The target is a helix-turn-helix type 11 domain-containing protein from Fulvivirga.

Target sequence: MKFEQYLKNIERLDQLIRLKNTGCPDSLASRLHLSRSTLYRYLDLMKSMGAPITYDLFRESFIYEYPVNFAMGFHEVYCPEEHPFCLEANTF

Starting minibinder: MSERERIIEILDEIFDMVMDAEDSGGPFEYLIELYKIVKQLRKDTGERNDPYLRFMIEILMHIIKQLIKEYEKEEEDDQ

Backbone model:
Amino acid sequence: MKFEQYLKNIERLDQLIRLKNTGCPDSLASRLHLSRSTLYRYLDLMKSMGAPITYDLFRESFIYEYPVNFAMGFHEVYCPEEHPFCLEANTF
Amino acid sequence: MSERERIIEILDEIFDMVMDAEDSGGPFEYLIELYKIVKQLRKDTGERNDPYLRFMIEILMHIIKQLIKEYEKEEEDDQ
Repeated sequence: MKFEQYLKNIERLDQLIRLKNTGCPDSLASRLHLSRSTLYRYLDLMKSMGAPITYDLFRESFIYEYPVNFAMGFHEVYCPEEHPFCLEANTF
Repeated sequence: MSERERIIEILDEIFDMVMDAEDSGGPFEYLIELYKIVKQLRKDTGERNDPYLRFMIEILMHIIKQLIKEYEKEEEDDQ
């Protein structure tokens, strides 16, 4: 199903960004079988949902600026960028 | 087929329509109607306690909202 595949791509992006192992934008797009513009559309969507994504030139990877939780079953308790104090409770 | 499977098929059809509009650059008017349909689905499924279905709905609503905003800005610039 197309929409479920779209969501799996977002999940895979979350995984790679979390591990700091995306590679450069062109490499990442090629690996996911996406155009560069489609890749940035995914990233913009994730950012608009609160993901603190930035690009680390030294690592050559997209990374999260601070720890976040992005899971399909746990979005009821998400406040990583809206409430910094939530990170204190979930460290570790 | 189950009601859940039927809702997922509706979401997939709406997703296809939204992606087609983005690829062709319009028309945008029916995006507002699609947003309302998905918003109603969110309301109707709130009682199911189905986190994955809710996640699908939230993502789709977010995609549609972003496209509406993007095309509204382009329309204002053309005027």

All structures and binding effects here are model predictions, and experiments might show something different.

Asp12Lys/Pro51Arg/Ile59Val gives a better predicted binder than the starting design. In the binder's first helix, Asp12 hydrogen-bonds to the backbone of target Phe3, whereas Lys12 forms a salt bridge with target Glu4, putting a positive charge where a negative one was. In the third helix, Pro51 only grazes target Gly73, while the longer Arg51 rests against Met72. Further along that helix, Ile59 touches target Phe3, Leu7 and Met49, and the smaller Val59 touches Phe3, Tyr6 and Leu45.

The whole binder also shifts. Its Tyr52 and Phe55 pick up target Phe3, and Phe55 reaches Met49, while Met56 loses Leu7, Leu60 loses Phe3 and His62 loses Met49. The new charge pair is a plausible contributor, but this variant cannot separate the changes. All three go forward as the current lead.

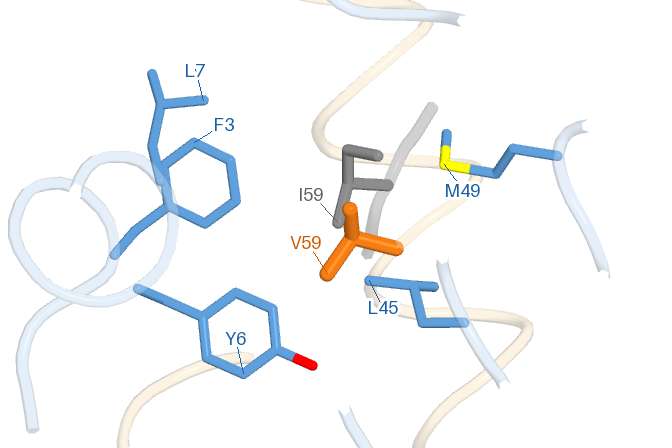
Binder change Ile59Val beside target Phe3, Tyr6, Leu7, Leu45 and Met49, with the old side chain in gray, the new one in orange and target residues in blue. Throughout, dashed lines are the polar contacts of just the one model drawn; the text goes by what most predictions agree on, which may be fewer bonds.

With Glu22Arg, predicted affinity rises. Glu22, in the binder's first helix, lies against target Arg41 and forms a salt bridge with it. Arg22 gives that up and brings two positive charges close together, so the local contacts do not explain the gain. Elsewhere, binder Met56 and Val59 gain contact with target Leu7, and Lys12 settles against Glu4. Binder Tyr52 and Phe55 let go of target Phe3, and Asp16 loses a salt bridge with Lys2. The benefit may come from this reseating. Arg22 joins the current lead.

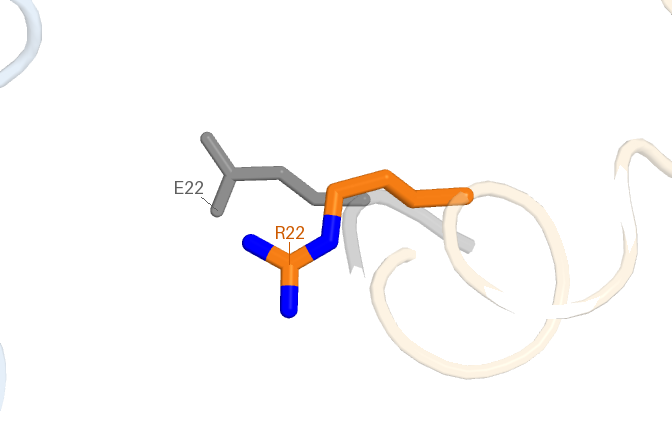
Binder change Glu22Arg, with the earlier binder overlaid on the new pose and no target residue near enough to show.

Arg51Met/His62Leu is a predicted loss. Met51 gives up the contact of Arg51 with target Met72 and only brushes Gly73. His62, in the binder's third helix, sits against target Leu45, Ser48 and Met49 and hydrogen-bonds to Ser48. Leu62 keeps the two hydrophobic neighbors but loses the serine, and binder Ile63 comes off Leu45. Histidine probably suits this partly polar patch because it offers both a flat ring and a hydrogen bond, though either change could be responsible. The lead stays as it is.

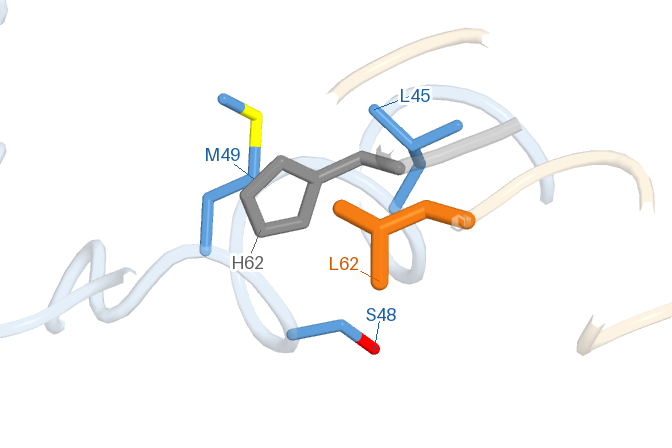
Binder change His62Leu with target Leu45, Ser48 and Met49.

For Met56Tyr/Gln66Glu, predicted affinity falls sharply. The variant has no reliable placement on the target, so only the old contacts can be read. Both positions are in the binder's third helix, where Met56 lies against target Phe3 and Leu7, and Gln66 is at the fringe of Arg41, Asp44 and Leu45. A rigid tyrosine ring may not fit where flexible methionine does, and glutamate could be repelled by Asp44 despite the nearby arginine. Neither change is kept.

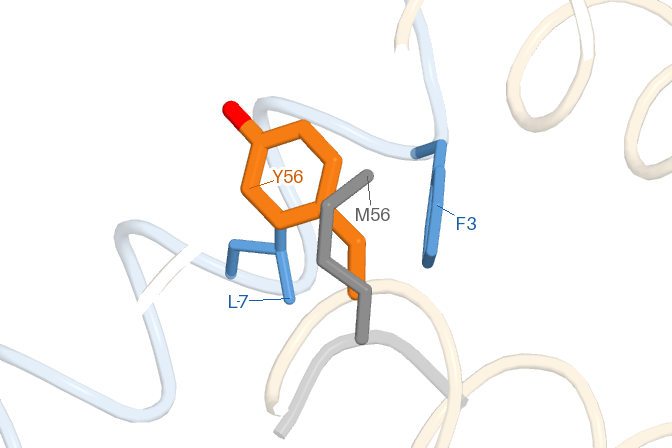
Binder change Met56Tyr with target Phe3 and Leu7.

Phe15Met/Arg51Tyr/Glu70Trp is a much poorer predicted binder, and its position on the target is uncertain too. In the lead, Phe15 of the binder's first helix nestles against target Lys2, Phe3 and Tyr6. Arg51 touches target Met72, and binder Glu70, in the third helix, has no consistent partner. Removing an aromatic ring from between two target aromatics is a reasonable suspect, but the other changes cannot be cleared. All three are dropped.

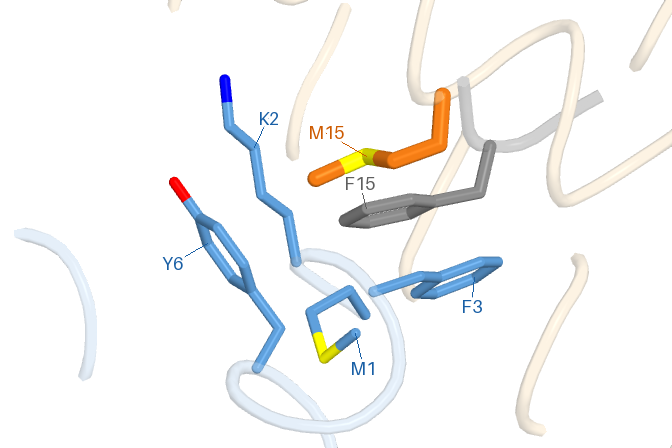
Binder change Phe15Met with target Met1, Lys2, Phe3 and Tyr6.

Lys12Leu/Glu70Tyr brings a large predicted loss. Binder Lys12 lies along target Phe3 and Glu4 and pairs with the charge of Glu4. Leu12 retains only Phe3, and Tyr70, like the glutamate it replaces, finds no lasting contact. Binder Val59 gains target Phe3, but Phe55 loses Ile10 and Met56 loses Leu7. The missing salt bridge and looser hydrophobic packing could both matter, as could an indirect effect of Tyr70. The current lead is unchanged.

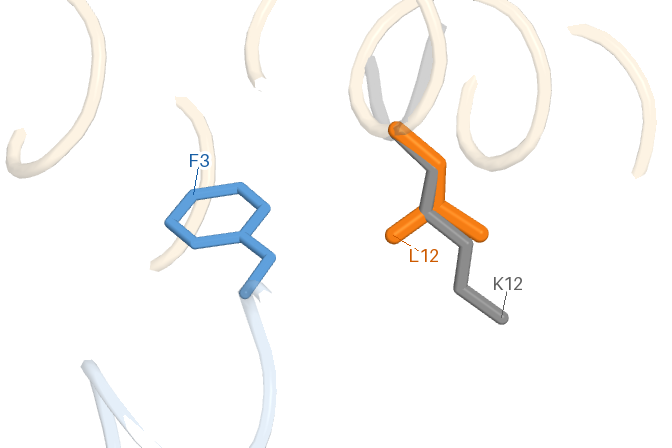
Binder change Lys12Leu beside target Phe3, with the earlier binder overlaid on the new pose.

Predicted affinity falls a long way with Phe15Leu/Arg54His, and no dependable binding arrangement emerges. Arg54, in the binder's third helix, has no regular target contact in the lead, which points suspicion toward position 15. Leucine is hydrophobic, but it lacks the broad, flat face that Phe15 presents to target Lys2, Phe3 and Tyr6. Hydrophobicity alone may therefore be insufficient here. The variant is set aside.

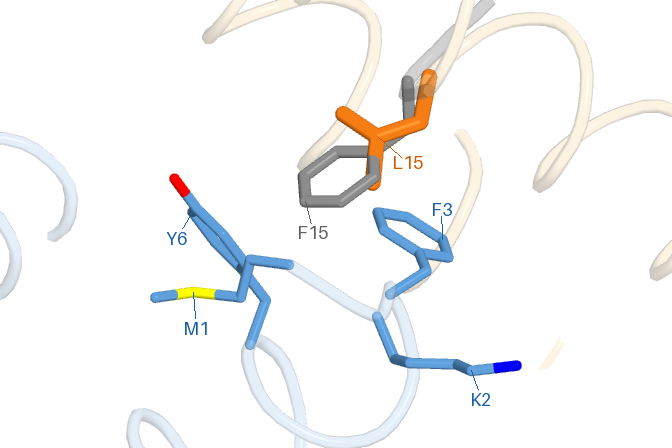
Binder change Phe15Leu with target Met1, Lys2, Phe3 and Tyr6.

Phe15His/Glu58Gln is a far poorer predicted binder, with no trustworthy docked structure. Glu58, in the binder's third helix, only skims target Met49 in the lead. Histidine keeps a ring at position 15, but a smaller and more polar one, which probably makes a weaker partner for target Phe3 and Tyr6. As with methionine and leucine, a second change prevents a firm attribution. Phe15 and Glu58 stay.

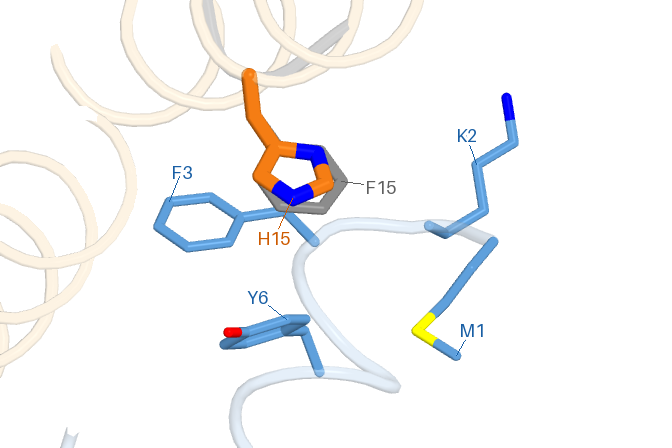
Binder change Phe15His with target Met1, Lys2, Phe3 and Tyr6, the variant overlaid on the earlier design's pose.

Phe55Tyr/His62Tyr makes a poorer predicted binder. In the lead, binder Phe55 contacts target Leu7, Ile10, Glu11 and Phe70. Tyr55 adds a hydrogen bond to the backbone of Leu7 but no longer touches Ile10. Tyr62 stays against target Ser48 and Met49, while losing Leu45 and the hydrogen bond to Ser48. One hydrogen bond is thus traded for another, and each site gives up a hydrophobic partner, which may account for the result. Neither tyrosine is adopted.

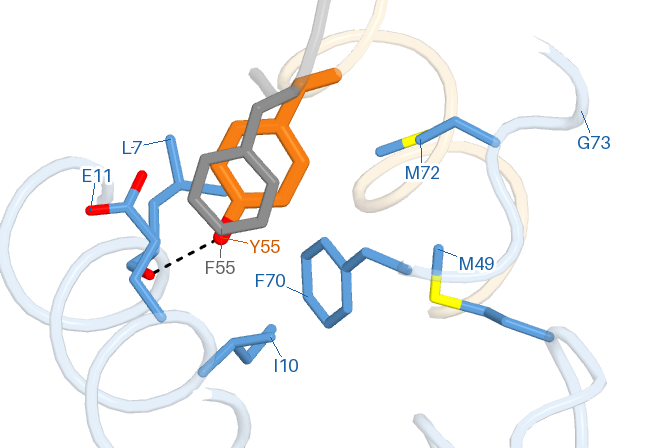
Binder change Phe55Tyr among target Leu7, Ile10, Glu11, Met49, Phe70 and Met72.

Tyr52Ile leaves predicted affinity about the same. Tyr52, early in the binder's third helix, has only glancing contact with target Leu7 and Glu11, and Ile52 is similarly marginal against His83. The binder shifts, and its Phe55 loses target Ile10 with no evident net cost, so that contact alone may count for little. Position 52 seems not to need an aromatic ring, but the lead keeps its tyrosine.

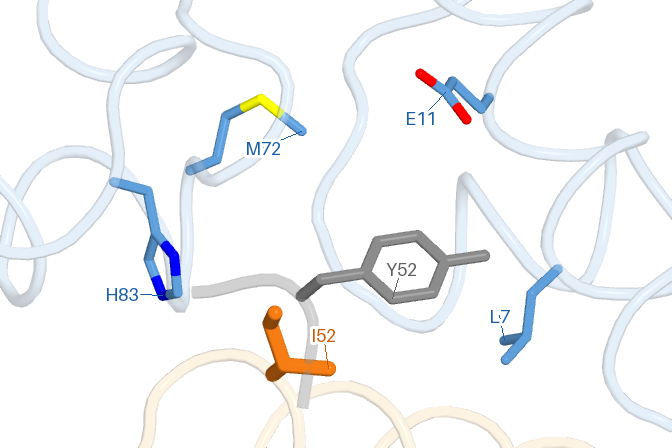
Binder change Tyr52Ile with target Leu7, Glu11, Met72 and His83.

Arg54Lys makes no appreciable difference to predicted binding. The positive charge is conserved, and binder Lys54 rests on target Met72, where the arginine has no stable contact. An added touch on this loop residue apparently does not guarantee a gain. Arg54 remains in the lead.

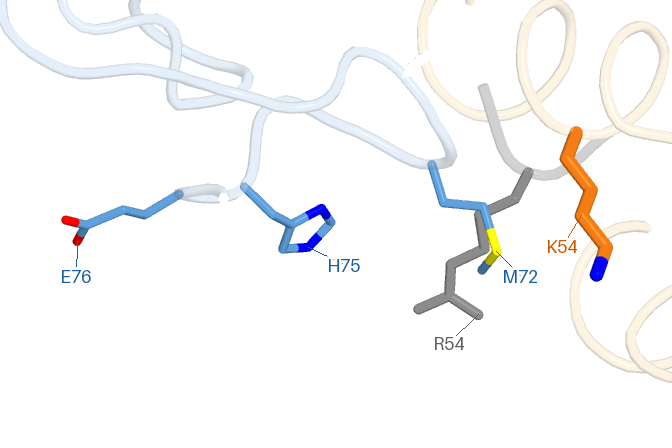
Binder change Arg54Lys with target Met72, His75 and Glu76.

With Tyr52Phe/Glu70Gln, predicted affinity falls. Binder Phe52 makes fuller contact with target Leu7 than the tyrosine does, and binder position 70 has no persistent partner before or after. These contacts leave the loss unexplained. Since position 52 tolerates isoleucine, removing the negative charge at 70 is a possible cause, though it is not tested alone. Both changes are discarded.

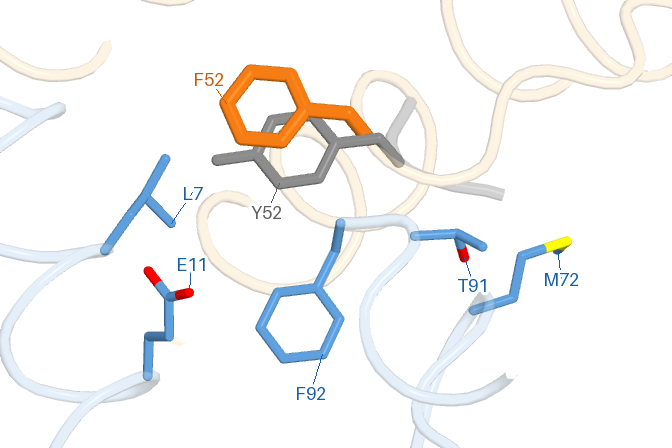
Binder change Tyr52Phe with target Leu7, Glu11, Met72, Thr91 and Phe92.

Phe15Tyr/Phe55Lys/Leu60Val produces a large predicted loss. Binder Tyr15 keeps target Lys2, Phe3 and Tyr6 and adds a hydrogen bond to the backbone of Met1. Val60, in the third helix, engages target Phe3, which Leu60 hardly reaches. Lys55 forms a salt bridge with target Glu11 and keeps Phe70, but abandons Leu7 and Ile10. Putting a charge into this largely hydrophobic site is the likeliest cost, although the hydroxyl of Tyr15 may also be unwelcome. The new polar contacts do not rescue the variant, and the lead stands.

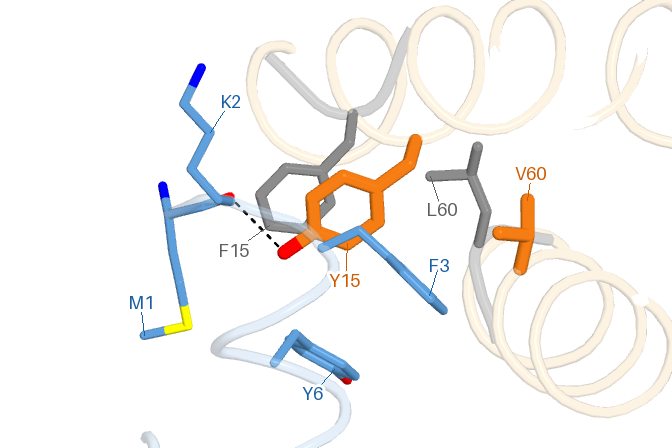
Binder changes Phe15Tyr and Leu60Val with target Met1, Lys2, Phe3 and Tyr6.

Lys12Gln is a poorer predicted binder. Binder Gln12 still touches target Phe3 but loses both the packing and the salt bridge with Glu4. Because this is a single change, it shows that position 12 itself matters. Neither polar glutamine nor hydrophobic leucine holds on to Glu4, suggesting that the positive charge and reach of lysine are what the site favors. Lys12 is retained.

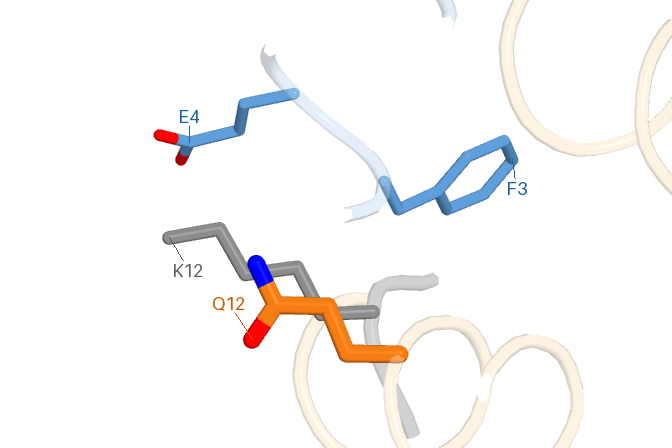
Binder change Lys12Gln with target Phe3 and Glu4.

Phe55Trp/Leu67Val yields a predicted gain. Binder Trp55 keeps target Leu7 and exchanges Ile10, Glu11 and Phe70 for the loop residues Met72 and Gly73. Position 67, in the third helix, has no regular target contact as either leucine or valine, and binder Arg22 now lies against target Arg41. The larger indole ring may help by spanning the target's helix and loop, in a way the tyrosine and lysine at 55 do not. An indirect contribution from Val67 remains possible, and both changes enter the current lead.

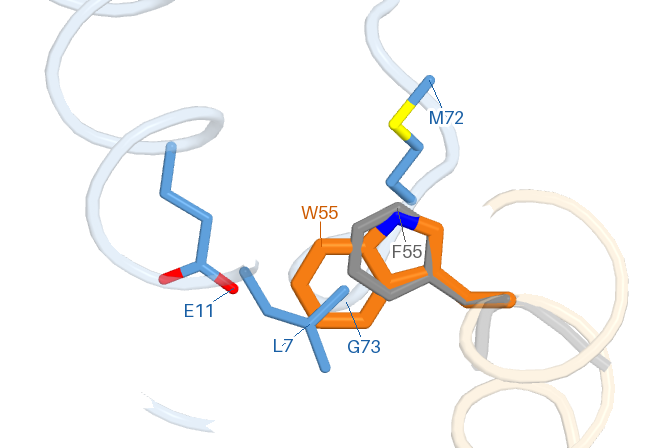
Binder change Phe55Trp with target Leu7, Glu11, Met72 and Gly73, the earlier binder overlaid on the new pose.

Predicted affinity is essentially unchanged by Ile32Ala. This position is in the binder's second helix, and neither side chain makes sustained contact with the target, which fits the lack of effect. The lead keeps Ile32.

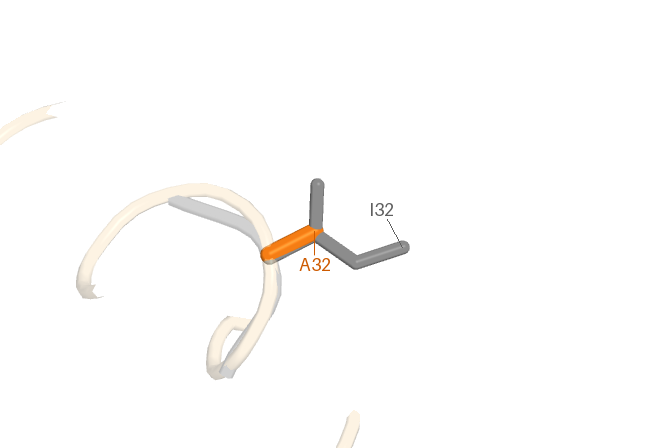
Binder change Ile32Ala, with no target residue near enough to show.

For Asp50Pro/Val59Thr/Gln66Lys, predicted affinity falls steeply. Binder Val59 sits among target Tyr6, Leu7, Ile10 and Met49, whereas Thr59 retains only Leu7. Threonine has nearly the shape of valine, but its hydroxyl is probably a poor match for these hydrophobic surroundings. Binder Gln66 hydrogen-bonds to the backbone of target Arg41 in the current lead, and Lys66 trades this for contact with Asp44 and Leu45. Position 50, in a binder loop, has no steady partner either way, though proline could alter the backbone. Any of the three may contribute, and none is kept.

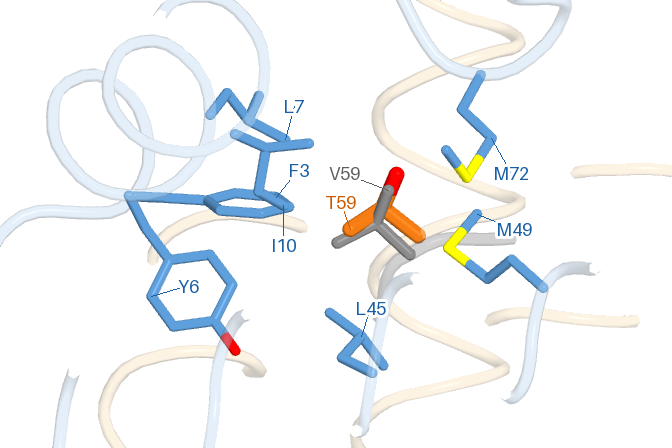
Binder change Val59Thr among target Phe3, Tyr6, Leu7, Ile10, Leu45 and Met49.

The best design overall carries Asp12Lys/Glu22Arg/Pro51Arg/Phe55Trp/Ile59Val/Leu67Val. It is a much better predicted binder than the starting design, and its interface is modelled with confidence.

Final sequence: MSERERIIEILKEIFDMVMDARDSGGPFEYLIELYKIVKQLRKDTGERNDRYLRWMIEVLMHIIKQVIKEYEKEEEDDQ

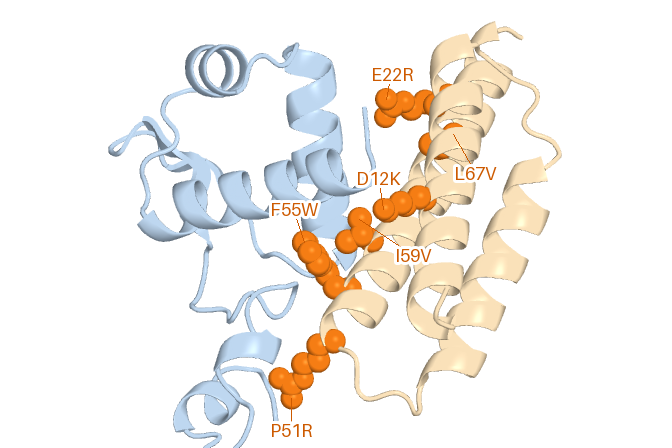
The whole final complex, with the target in pale blue, the binder in pale orange and the side chains that differ from the start as orange spheres.

The predictions favor a binder that covers the target's hydrophobic patch of Phe3, Tyr6, Leu7, Ile10, Leu45 and Met49 with its first and third helices. On the binder, that means phenylalanine at 15 against target Phe3 and Tyr6, and a large aromatic at 55, with tryptophan reaching from Leu7 to Met72 and Gly73. Flexible Met56, compact Val59, Leu60 and Ile63 supply the remaining nonpolar packing.

Around this core, the predictions favor a positive binder Lys12 facing target Glu4, and His62 hydrogen-bonded to Ser48. In the final model, target Arg41 takes a backbone hydrogen bond from binder Gln66 and a salt bridge from Glu70, a contact not steady in earlier leads. Arg22 is preferred to glutamate beside that same arginine, for reasons the contacts leave open. Binder positions 32, 52 and 54 each tolerate at least one substitution.

The clearest thing to avoid is losing the charge at binder position 12. Variants that replace Phe15, His62, Gln66 or Glu70, put tyrosine at 55 or 56, or introduce lysine at 55 or threonine at 59 are also poorer predicted binders, though each carries several changes. Taken together, the predictions favor keeping the hydrophobic core intact over trading its packing for an extra hydrogen bond or salt bridge.